Client: The target is a Variovorax response regulator, possibly just one domain. Its site combines a helix near the C-terminus, neighboring strands and a proline-rich N-terminal loop.

Target: DAVPPEPPQFAPAPLAGLRCLVVDDDPAILEGTRTLLAQWGCQVDCVTTGAEAIARLGGGGVRYDAVLCDLQLAGDDDGVNVLDAAKRLQPDALAVLVSGATGPDVLQRLRQGGVMLLTKPVAPAKLRALLTTRRQVAAS

Starting minibinder: DRDYSLEELIRLFRKLGYEDPVGVLRLGDREFIIFETKDGTVYLVTIYNEDGKPVVRIFKFNDDQ

Predicted starting complex, target first:
């Protein structure tokens, strides 16, 4: 028949005040991501290494609402390991893996759950939807 | 006010032209399902219980915002 009507919808919650940790060894990616998140009012910490990310997560100073980590980091580290640590150190934080390509080994690791995947280039609508989940838990 | 099962929601979104969900996320006592249409519109579906009754809330996102 005719296209069914759209389901009832709610306005997205504002994102102002969300604390985000962004991990990527590429400074241009960090700046672009920071700019987008800042436009939505998020408070953003940017780091270039997994070790610095883990130090921030475990240091006791900042509780993050979301951690966005690139899959490919410099050296022997990768973003899945960083996000596994984030889930252990700050389990309330949303863990997001950012990747330019996904292979079978990455998908297998993600099937263990608890980490969301965003493919590059990062679509603002998908990122905003993911971050809105943090407001839905807090709003209730 | 109507109860929706996860299967019913997936079926509804497939009628709107969606494929499989982009992601499913559980945070606390809530489930979140993210769908993307072919034109890039993204829906966030939030499912939880309130006072013993299931609640579904749906949010719509566009890239041009």
């Amino acid at each position: 028949d005719a296209v069914p009507p759209e389901p009832p919808q709610f306005a997205p919650a504002p994102l102002a005040g969300l604390r985000c940790l962004v991990v990527d060894d590429d400074p241009a990616i960090l700046e672009g991501t920071r700019t987008l998140l800042a436009q939505w009012g998020c408070q953003v910490d940017c780091v270039t290494t997994g070790a610095e990310a883990i130090a921030r997560l475990g240091g006791g100073g900042v509780r993050y609402d979301a951690v966005l980590c690139d899959l490919q980091l410099a050296g022997d580290d990768d973003g899945v390991n960083v996000l596994d640590a984030a889930k252990r150190l700050q389990p309330d934080a949303l863990a997001v893996l950012v990747s330019g390509a996904t292979g079978p080994d990455v998908l297998q690791r993600l099937r263990q759950g608890g980490v969301m995947l965003l493919t590059k280039p990062v679509a603002p609508a998908k990122l905003r939807a993911l971050l809105t989940t943090r407001r839905q838990v807090a709003a209730s | 006010d109507r109860d929706y099962s996860l299967e019913e929601l997936i079926r509804l979104f497939r009628k709107l032209g969606y494929e499989d969900p982009v992601g499913v996320l559980r945070l606390g006592d809530r489930e979140f399902i993210i769908f993307e249409t072919k034109d890039g519109t993204v829906y966030l579906v939030t499912i939880y219980n309130e006072d013993g009754k299931p609640v579904v809330r749906i949010f719509k996102f566009n890239d041009d915002q």

Consultant: Every structure and binding outcome here is computed, not measured. Each mutant is compared with the reference, the best design so far. Swaps are always in the binder, and the partners they touch belong to the target.

Client: What about p.Glu36Asp, p.Lys60Tyr and p.Phe61Tyr? Glu36 and Lys60 form salt bridges with target Lys126 and Glu6, while Phe61 nestles between Pro12 and the target helix.

Consultant: This mutant underperforms badly in silico, with no reliable bound arrangement. Disrupted salt bridges or a crowded hydroxyl at 61 could be responsible.

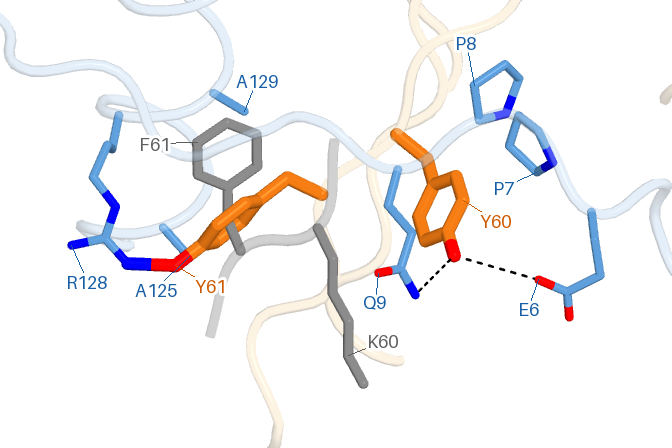
The swaps p.Phe61Tyr and p.Lys60Tyr near target Glu6 and Arg128, with old side chains gray, new ones orange and target residues blue. Dashes in these pictures mark polar contacts in a single prediction; the text follows the consensus of the predictions, so the two can differ.

Client: And p.Leu27Met with p.Ile34Leu? These strand residues touch Thr133 and Val137, and Leu130, respectively.

Consultant: Predicted binding is about unchanged, so the reference stays. Met27 reaches Leu94 and Arg134, and Leu34 meets Ala129 and Leu130, suggesting tolerance for similar hydrophobic groups.

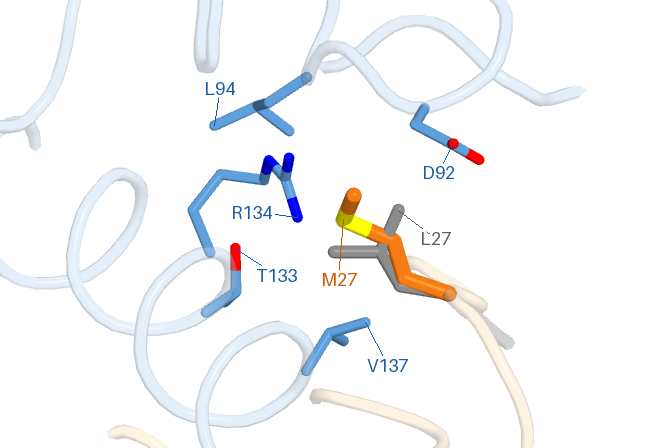
The swap p.Leu27Met among target Leu94, Thr133, Arg134 and Val137.

Client: How about p.Phe13Tyr, p.Leu44Ala and p.Phe59Met? Phe13 has no steady partner, Leu44 covers Ala129, Thr132 and Thr133, and Phe59 spans the target loop and Gln136.

Consultant: The mutant is far less likely to bind, by the model, and its placement is uncertain. Alanine may leave a hollow against the helix.

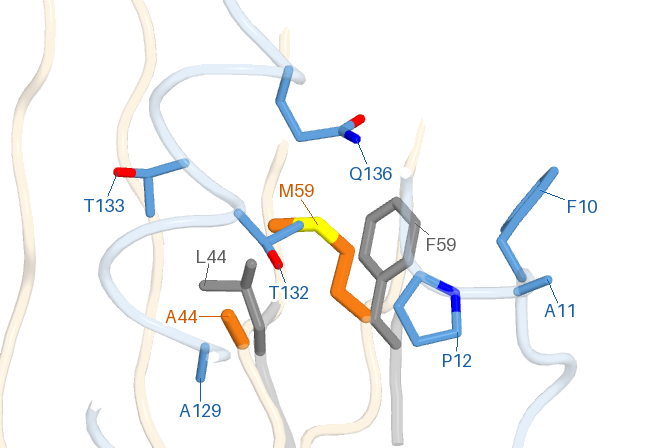
The swaps p.Phe59Met and p.Leu44Ala, overlaid on the reference pose, near target Phe10 and Thr133.

Client: What of p.Gly23Met and p.Leu27Arg, in the first strand? Gly23 grazes Met116, and Leu27 rests against Thr133 and Val137.

Consultant: The pair outperforms in silico and becomes the reference. Met23 reaches Leu118, while Arg27 lies against the like-charged Arg134. Added hydrophobic packing may outweigh that repulsion.

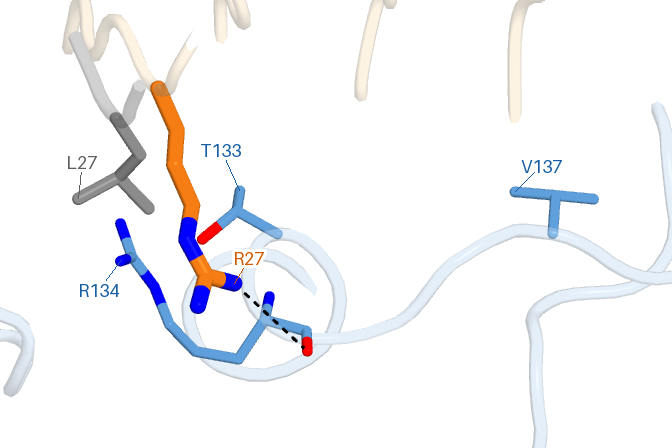
The swap p.Leu27Arg beside target Thr133, Arg134 and Val137.

Client: Consider p.Leu25Ile, p.Arg27Leu, p.Tyr43His and p.Phe61Leu. Leu25 touches Met116, Arg27 meets Arg134, Tyr43 hydrogen-bonds to Glu6, and Phe61 fills its niche by Pro12.

Consultant: They are predicted to destabilize the complex severely, leaving no trustworthy pose. Smaller side chains at 43 and 61 might fall short of their partners.

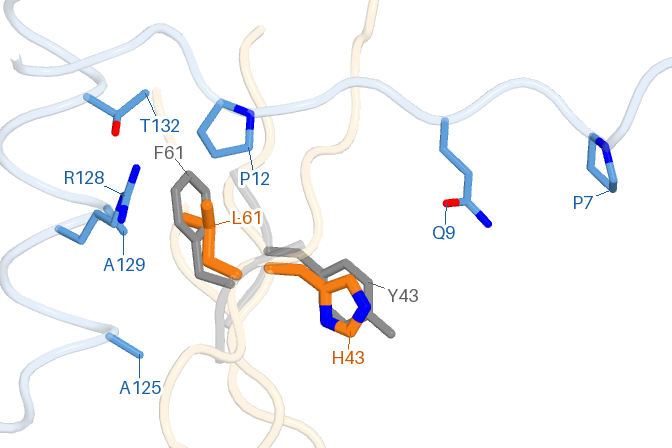
The swaps p.Phe61Leu and p.Tyr43His near target Pro7, Pro12 and Arg128.

Client: And p.Tyr4Ala with p.Phe59Leu? Tyr4 brushes Pro7 and Pro8, while Phe59 lies along Phe10, Ala11 and Pro12.

Consultant: It performs about equally in silico and is not kept. Leu59 only skims Thr132 and Gln136, and binder Arg57 and Ile58 release Phe10. A new hydrogen bond from binder Thr46 to Gln136 may compensate.

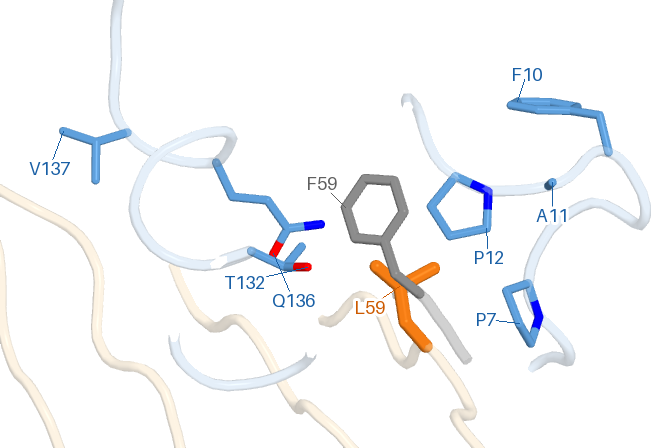
The swap p.Phe59Leu near target Phe10, Pro12 and Gln136.

Client: What about p.Asp1Ser and p.Val42Leu? Asp1 has no lasting contact, and Val42, in the third strand, sits against Ala125 and Lys126.

Consultant: They are predicted to weaken binding greatly, with no dependable docking. Leucine may be too bulky so near the helix, though its effect is not isolated.

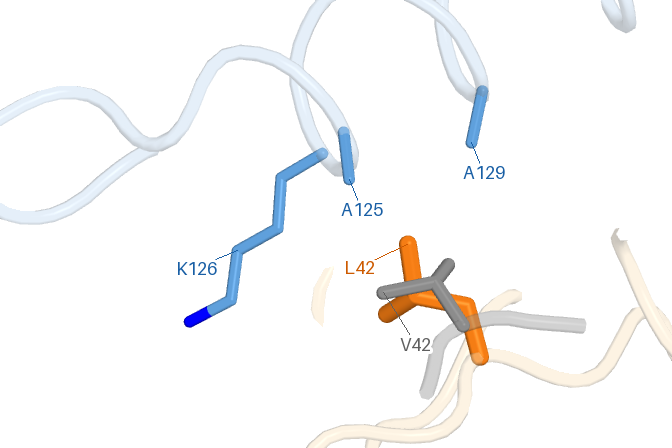
The swap p.Val42Leu beside target Ala125, Lys126 and Ala129.

Client: Take p.Leu12Ile, p.Glu36Lys, p.Phe59Ile and p.Lys60Arg. Leu12 and Phe59 touch the target loop, while Glu36 and Lys60 pair with Lys126 and Glu6.

Consultant: This mutant underperforms heavily in silico and cannot be placed confidently. Charge reversal opposite target Lys126 is a plausible cause.

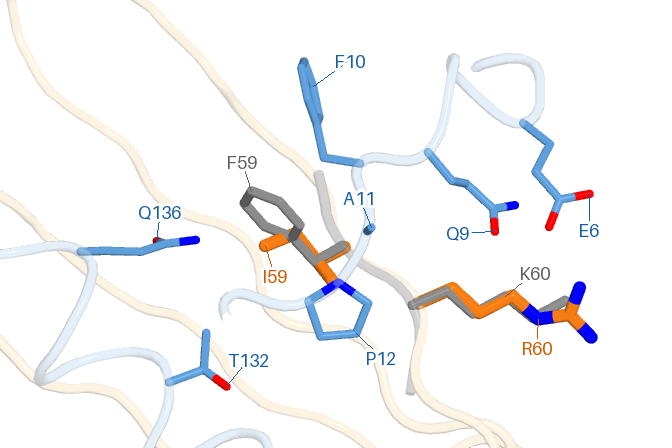
The swaps p.Phe59Ile and p.Lys60Arg near target Glu6, Gln9 and Phe10.

Client: How do p.Leu25Val and p.Phe61His fare? Leu25 contacts Met116, and Phe61 contacts Pro12, Ala125, Arg128, Ala129 and Thr132.

Consultant: By the model, the mutant is much less likely to bind, and no clear pose emerges. Polar histidine may suit that largely nonpolar niche poorly.

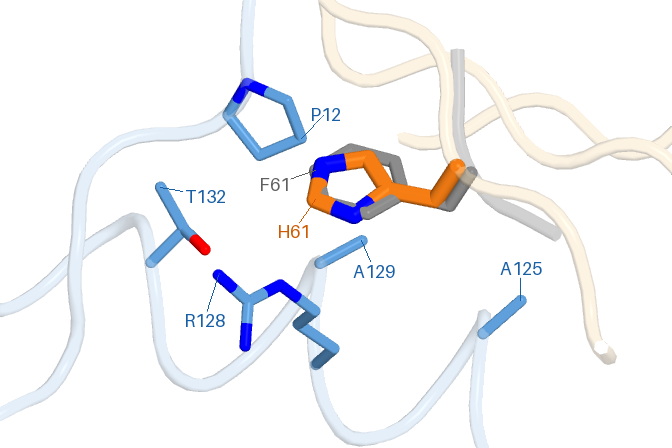
The swap p.Phe61His among target Pro12, Ala125 and Ala129.

Client: And p.Phe61His, in that same niche, with p.Arg27Lys, where arginine adjoins Arg134?

Consultant: That is predicted to destabilize the complex sharply, again without a settled pose. The shared histidine is the likelier culprit, although it never appears alone.

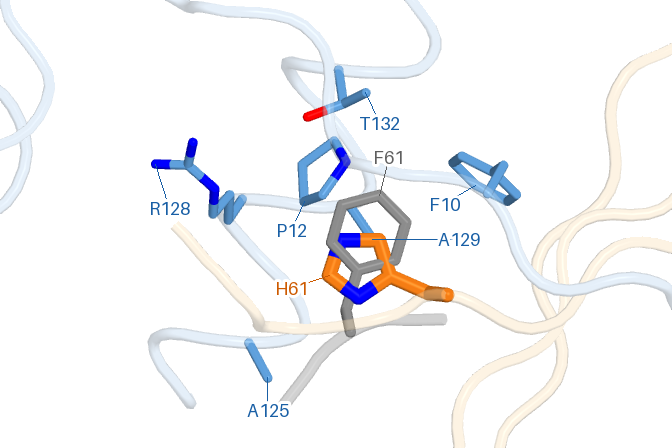
The swap p.Phe61His near target Phe10, Arg128 and Thr132.

Client: What of p.Glu19Pro, p.Leu25Ile, p.Arg30Phe and p.Lys60Arg? Loop residue Glu19 has no steady partner, Leu25 touches Met116, Arg30 hydrogen-bonds to Gln136, and Lys60 pairs with Glu6.

Consultant: Together they are predicted to strengthen binding greatly, and all carry forward. The pose shifts: Phe30 lies against Gln136, Val137 and Ser140, and Arg60 trades the salt bridge for Pro8 packing and a backbone bond with Gln9. Ile25 keeps Met116, and Pro19 stays free. Binder Arg27 leaves Arg134 for the backbone of Pro91, and binder Thr46 bonds to Gln136. Aromatic packing and relieved repulsion may both contribute.

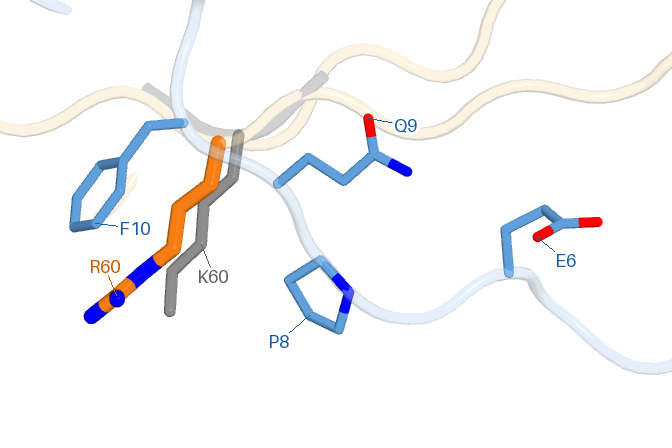
The swap p.Lys60Arg beside target Glu6, Pro8 and Gln9.

Client: And p.Asn62Thr with p.Asp63Asn, in the binder's tail? Asn62 brushes Phe10 and Ala125, and Asp63 hydrogen-bonds to Ala125's backbone.

Consultant: This mutant outperforms in silico and becomes the reference. Asn63 keeps that bond and Thr62 only grazes Ala125, so the contacts do not explain the gain.

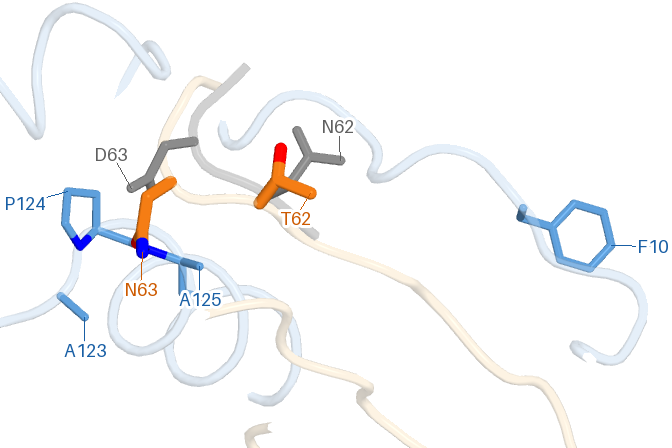
The swaps p.Asp63Asn and p.Asn62Thr near target Pro124 and Ala125.

Client: Consider p.Phe30Ala, p.Glu36Ala, p.Ile58Leu and p.Phe59Met. Phe30 covers the target helix's end, Glu36 pairs with Lys126, Ile58 holds Pro7 and Phe10, and Phe59 touches Phe10.

Consultant: They are predicted to weaken binding substantially. The binder shifts, Met59 meets Gln136, and the other new residues make only glancing contact. Lost packing and charge pairing probably add up.

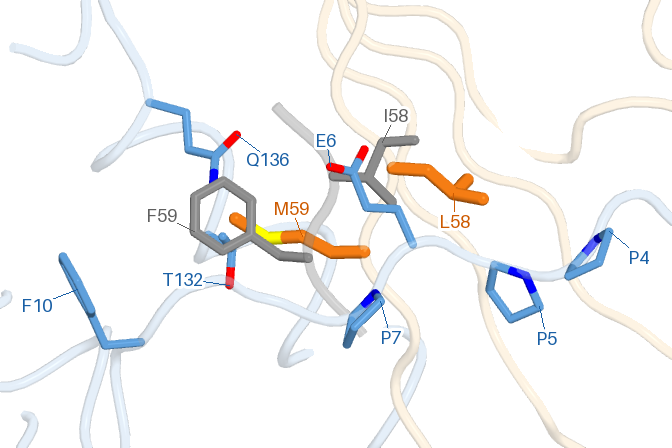
The swaps p.Ile58Leu and p.Phe59Met near target Pro7, Phe10 and Gln136.

Client: What about p.Arg14Lys, p.Val22Glu and p.Val45Ala? None of the old residues steadily touches the target.

Consultant: The trio is predicted to stabilize the complex and is kept. Glu22, in the first strand, forms a salt bridge with Lys126, plausibly the main benefit. Lys14 and Ala45 lack steady partners, but indirect effects are possible: binder Tyr18 gains Pro7, and binder Met23 moves from Leu118 to Met116.

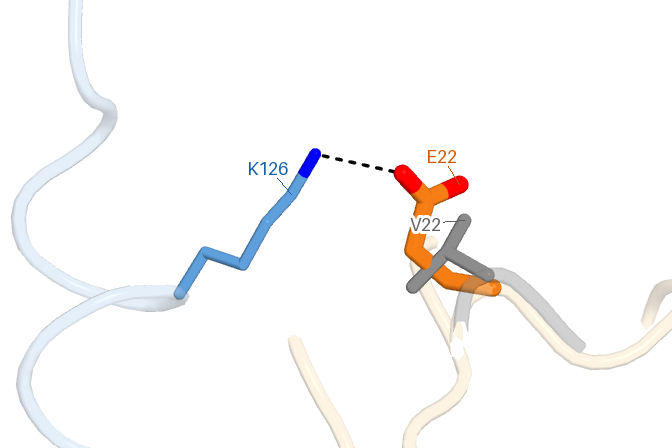
The swap p.Val22Glu beside target Lys126.

Client: And p.Tyr18Ile, p.Leu44Ala and p.Arg57Ile? Tyr18 touches Pro7, Leu44 covers Thr132 and Thr133, and Arg57 leans on Phe10.

Consultant: This mutant is far less likely to bind, by the model, and lacks a credible pose. Both mutants with Ala44 fare poorly, suggesting that leucine's bulk matters.

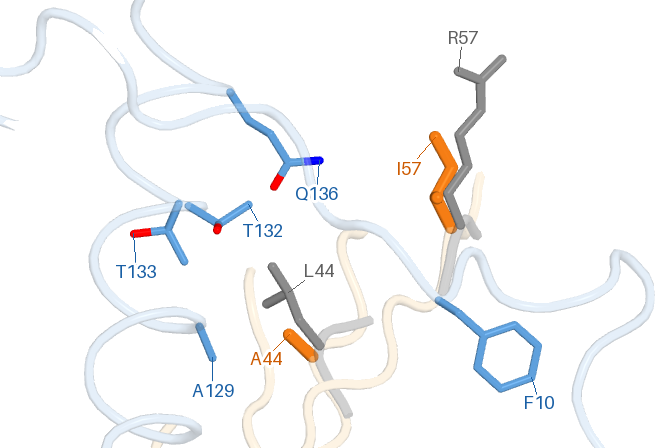
The swaps p.Leu44Ala and p.Arg57Ile near target Phe10, Thr132 and Thr133.

Client: How about p.Arg57Leu, p.Phe61Ile and p.Asn63Asp? Arg57 touches Phe10, Phe61 occupies its niche, and Asn63 bonds to Ala125's backbone.

Consultant: It underperforms by a wide margin in silico. Leu57 loses Phe10, as does binder Ile58, Ile61 misses Pro12 and Thr132, and Asp63 turns to Trp40 and Pro124. Isoleucine at 61 seems unable to link loop and helix.

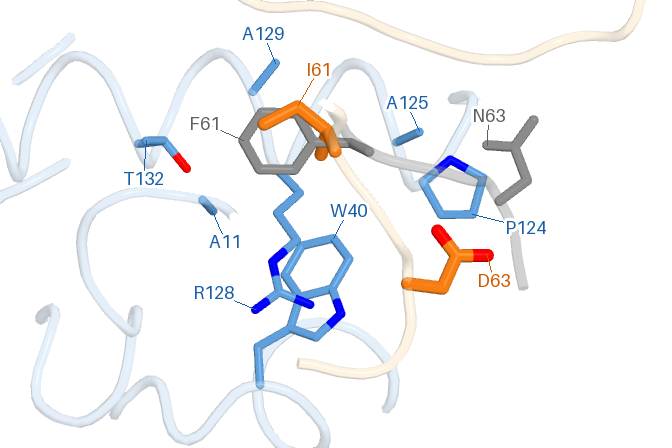
The swaps p.Phe61Ile and p.Asn63Asp near target Trp40, Pro124 and Ala125.

Client: Which design is best overall?

Consultant: The reference carrying p.Arg14Lys, p.Glu19Pro, p.Val22Glu, p.Gly23Met, p.Leu25Ile, p.Leu27Arg, p.Arg30Phe, p.Val45Ala, p.Lys60Arg, p.Asn62Thr and p.Asp63Asn. It far outperforms the start in silico, with a confidently predicted interface.

Final sequence: DRDYSLEELIRLFKKLGYPDPEMVIRRGDFEFIIFETKDGTVYLATIYNEDGKPVVRIFRFTNDQ

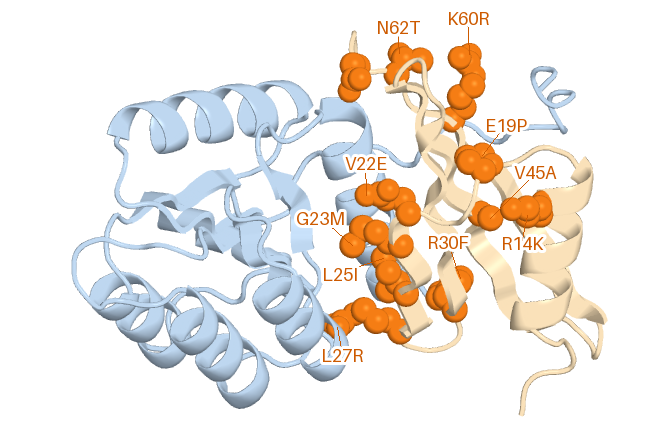
The final complex, with the target pale blue, the binder pale orange and side chains differing from the start as orange spheres.

Client: What does this target want from a binder?

Consultant: The predictions favor a hydrophobic sheet face against the target helix: binder Phe30, Phe32, Ile34, compact Val42 and bulkier Leu44, with Phe61 wedged between helix and loop. Binder Met23 and Ile25 cover target Met116, while binder residues 57 to 60 follow the proline-rich loop. Around that core, they favor acidic Glu22 and Glu36 facing target Lys126, and hydrogen bonds from Arg27, Tyr43, Thr46 and Asn63.

They disfavor replacing Phe61, trimming positions 30 or 44 to alanine, enlarging Val42, and shortening, neutralizing or reversing Glu36. Each caution is an inference, since those swaps all come with others.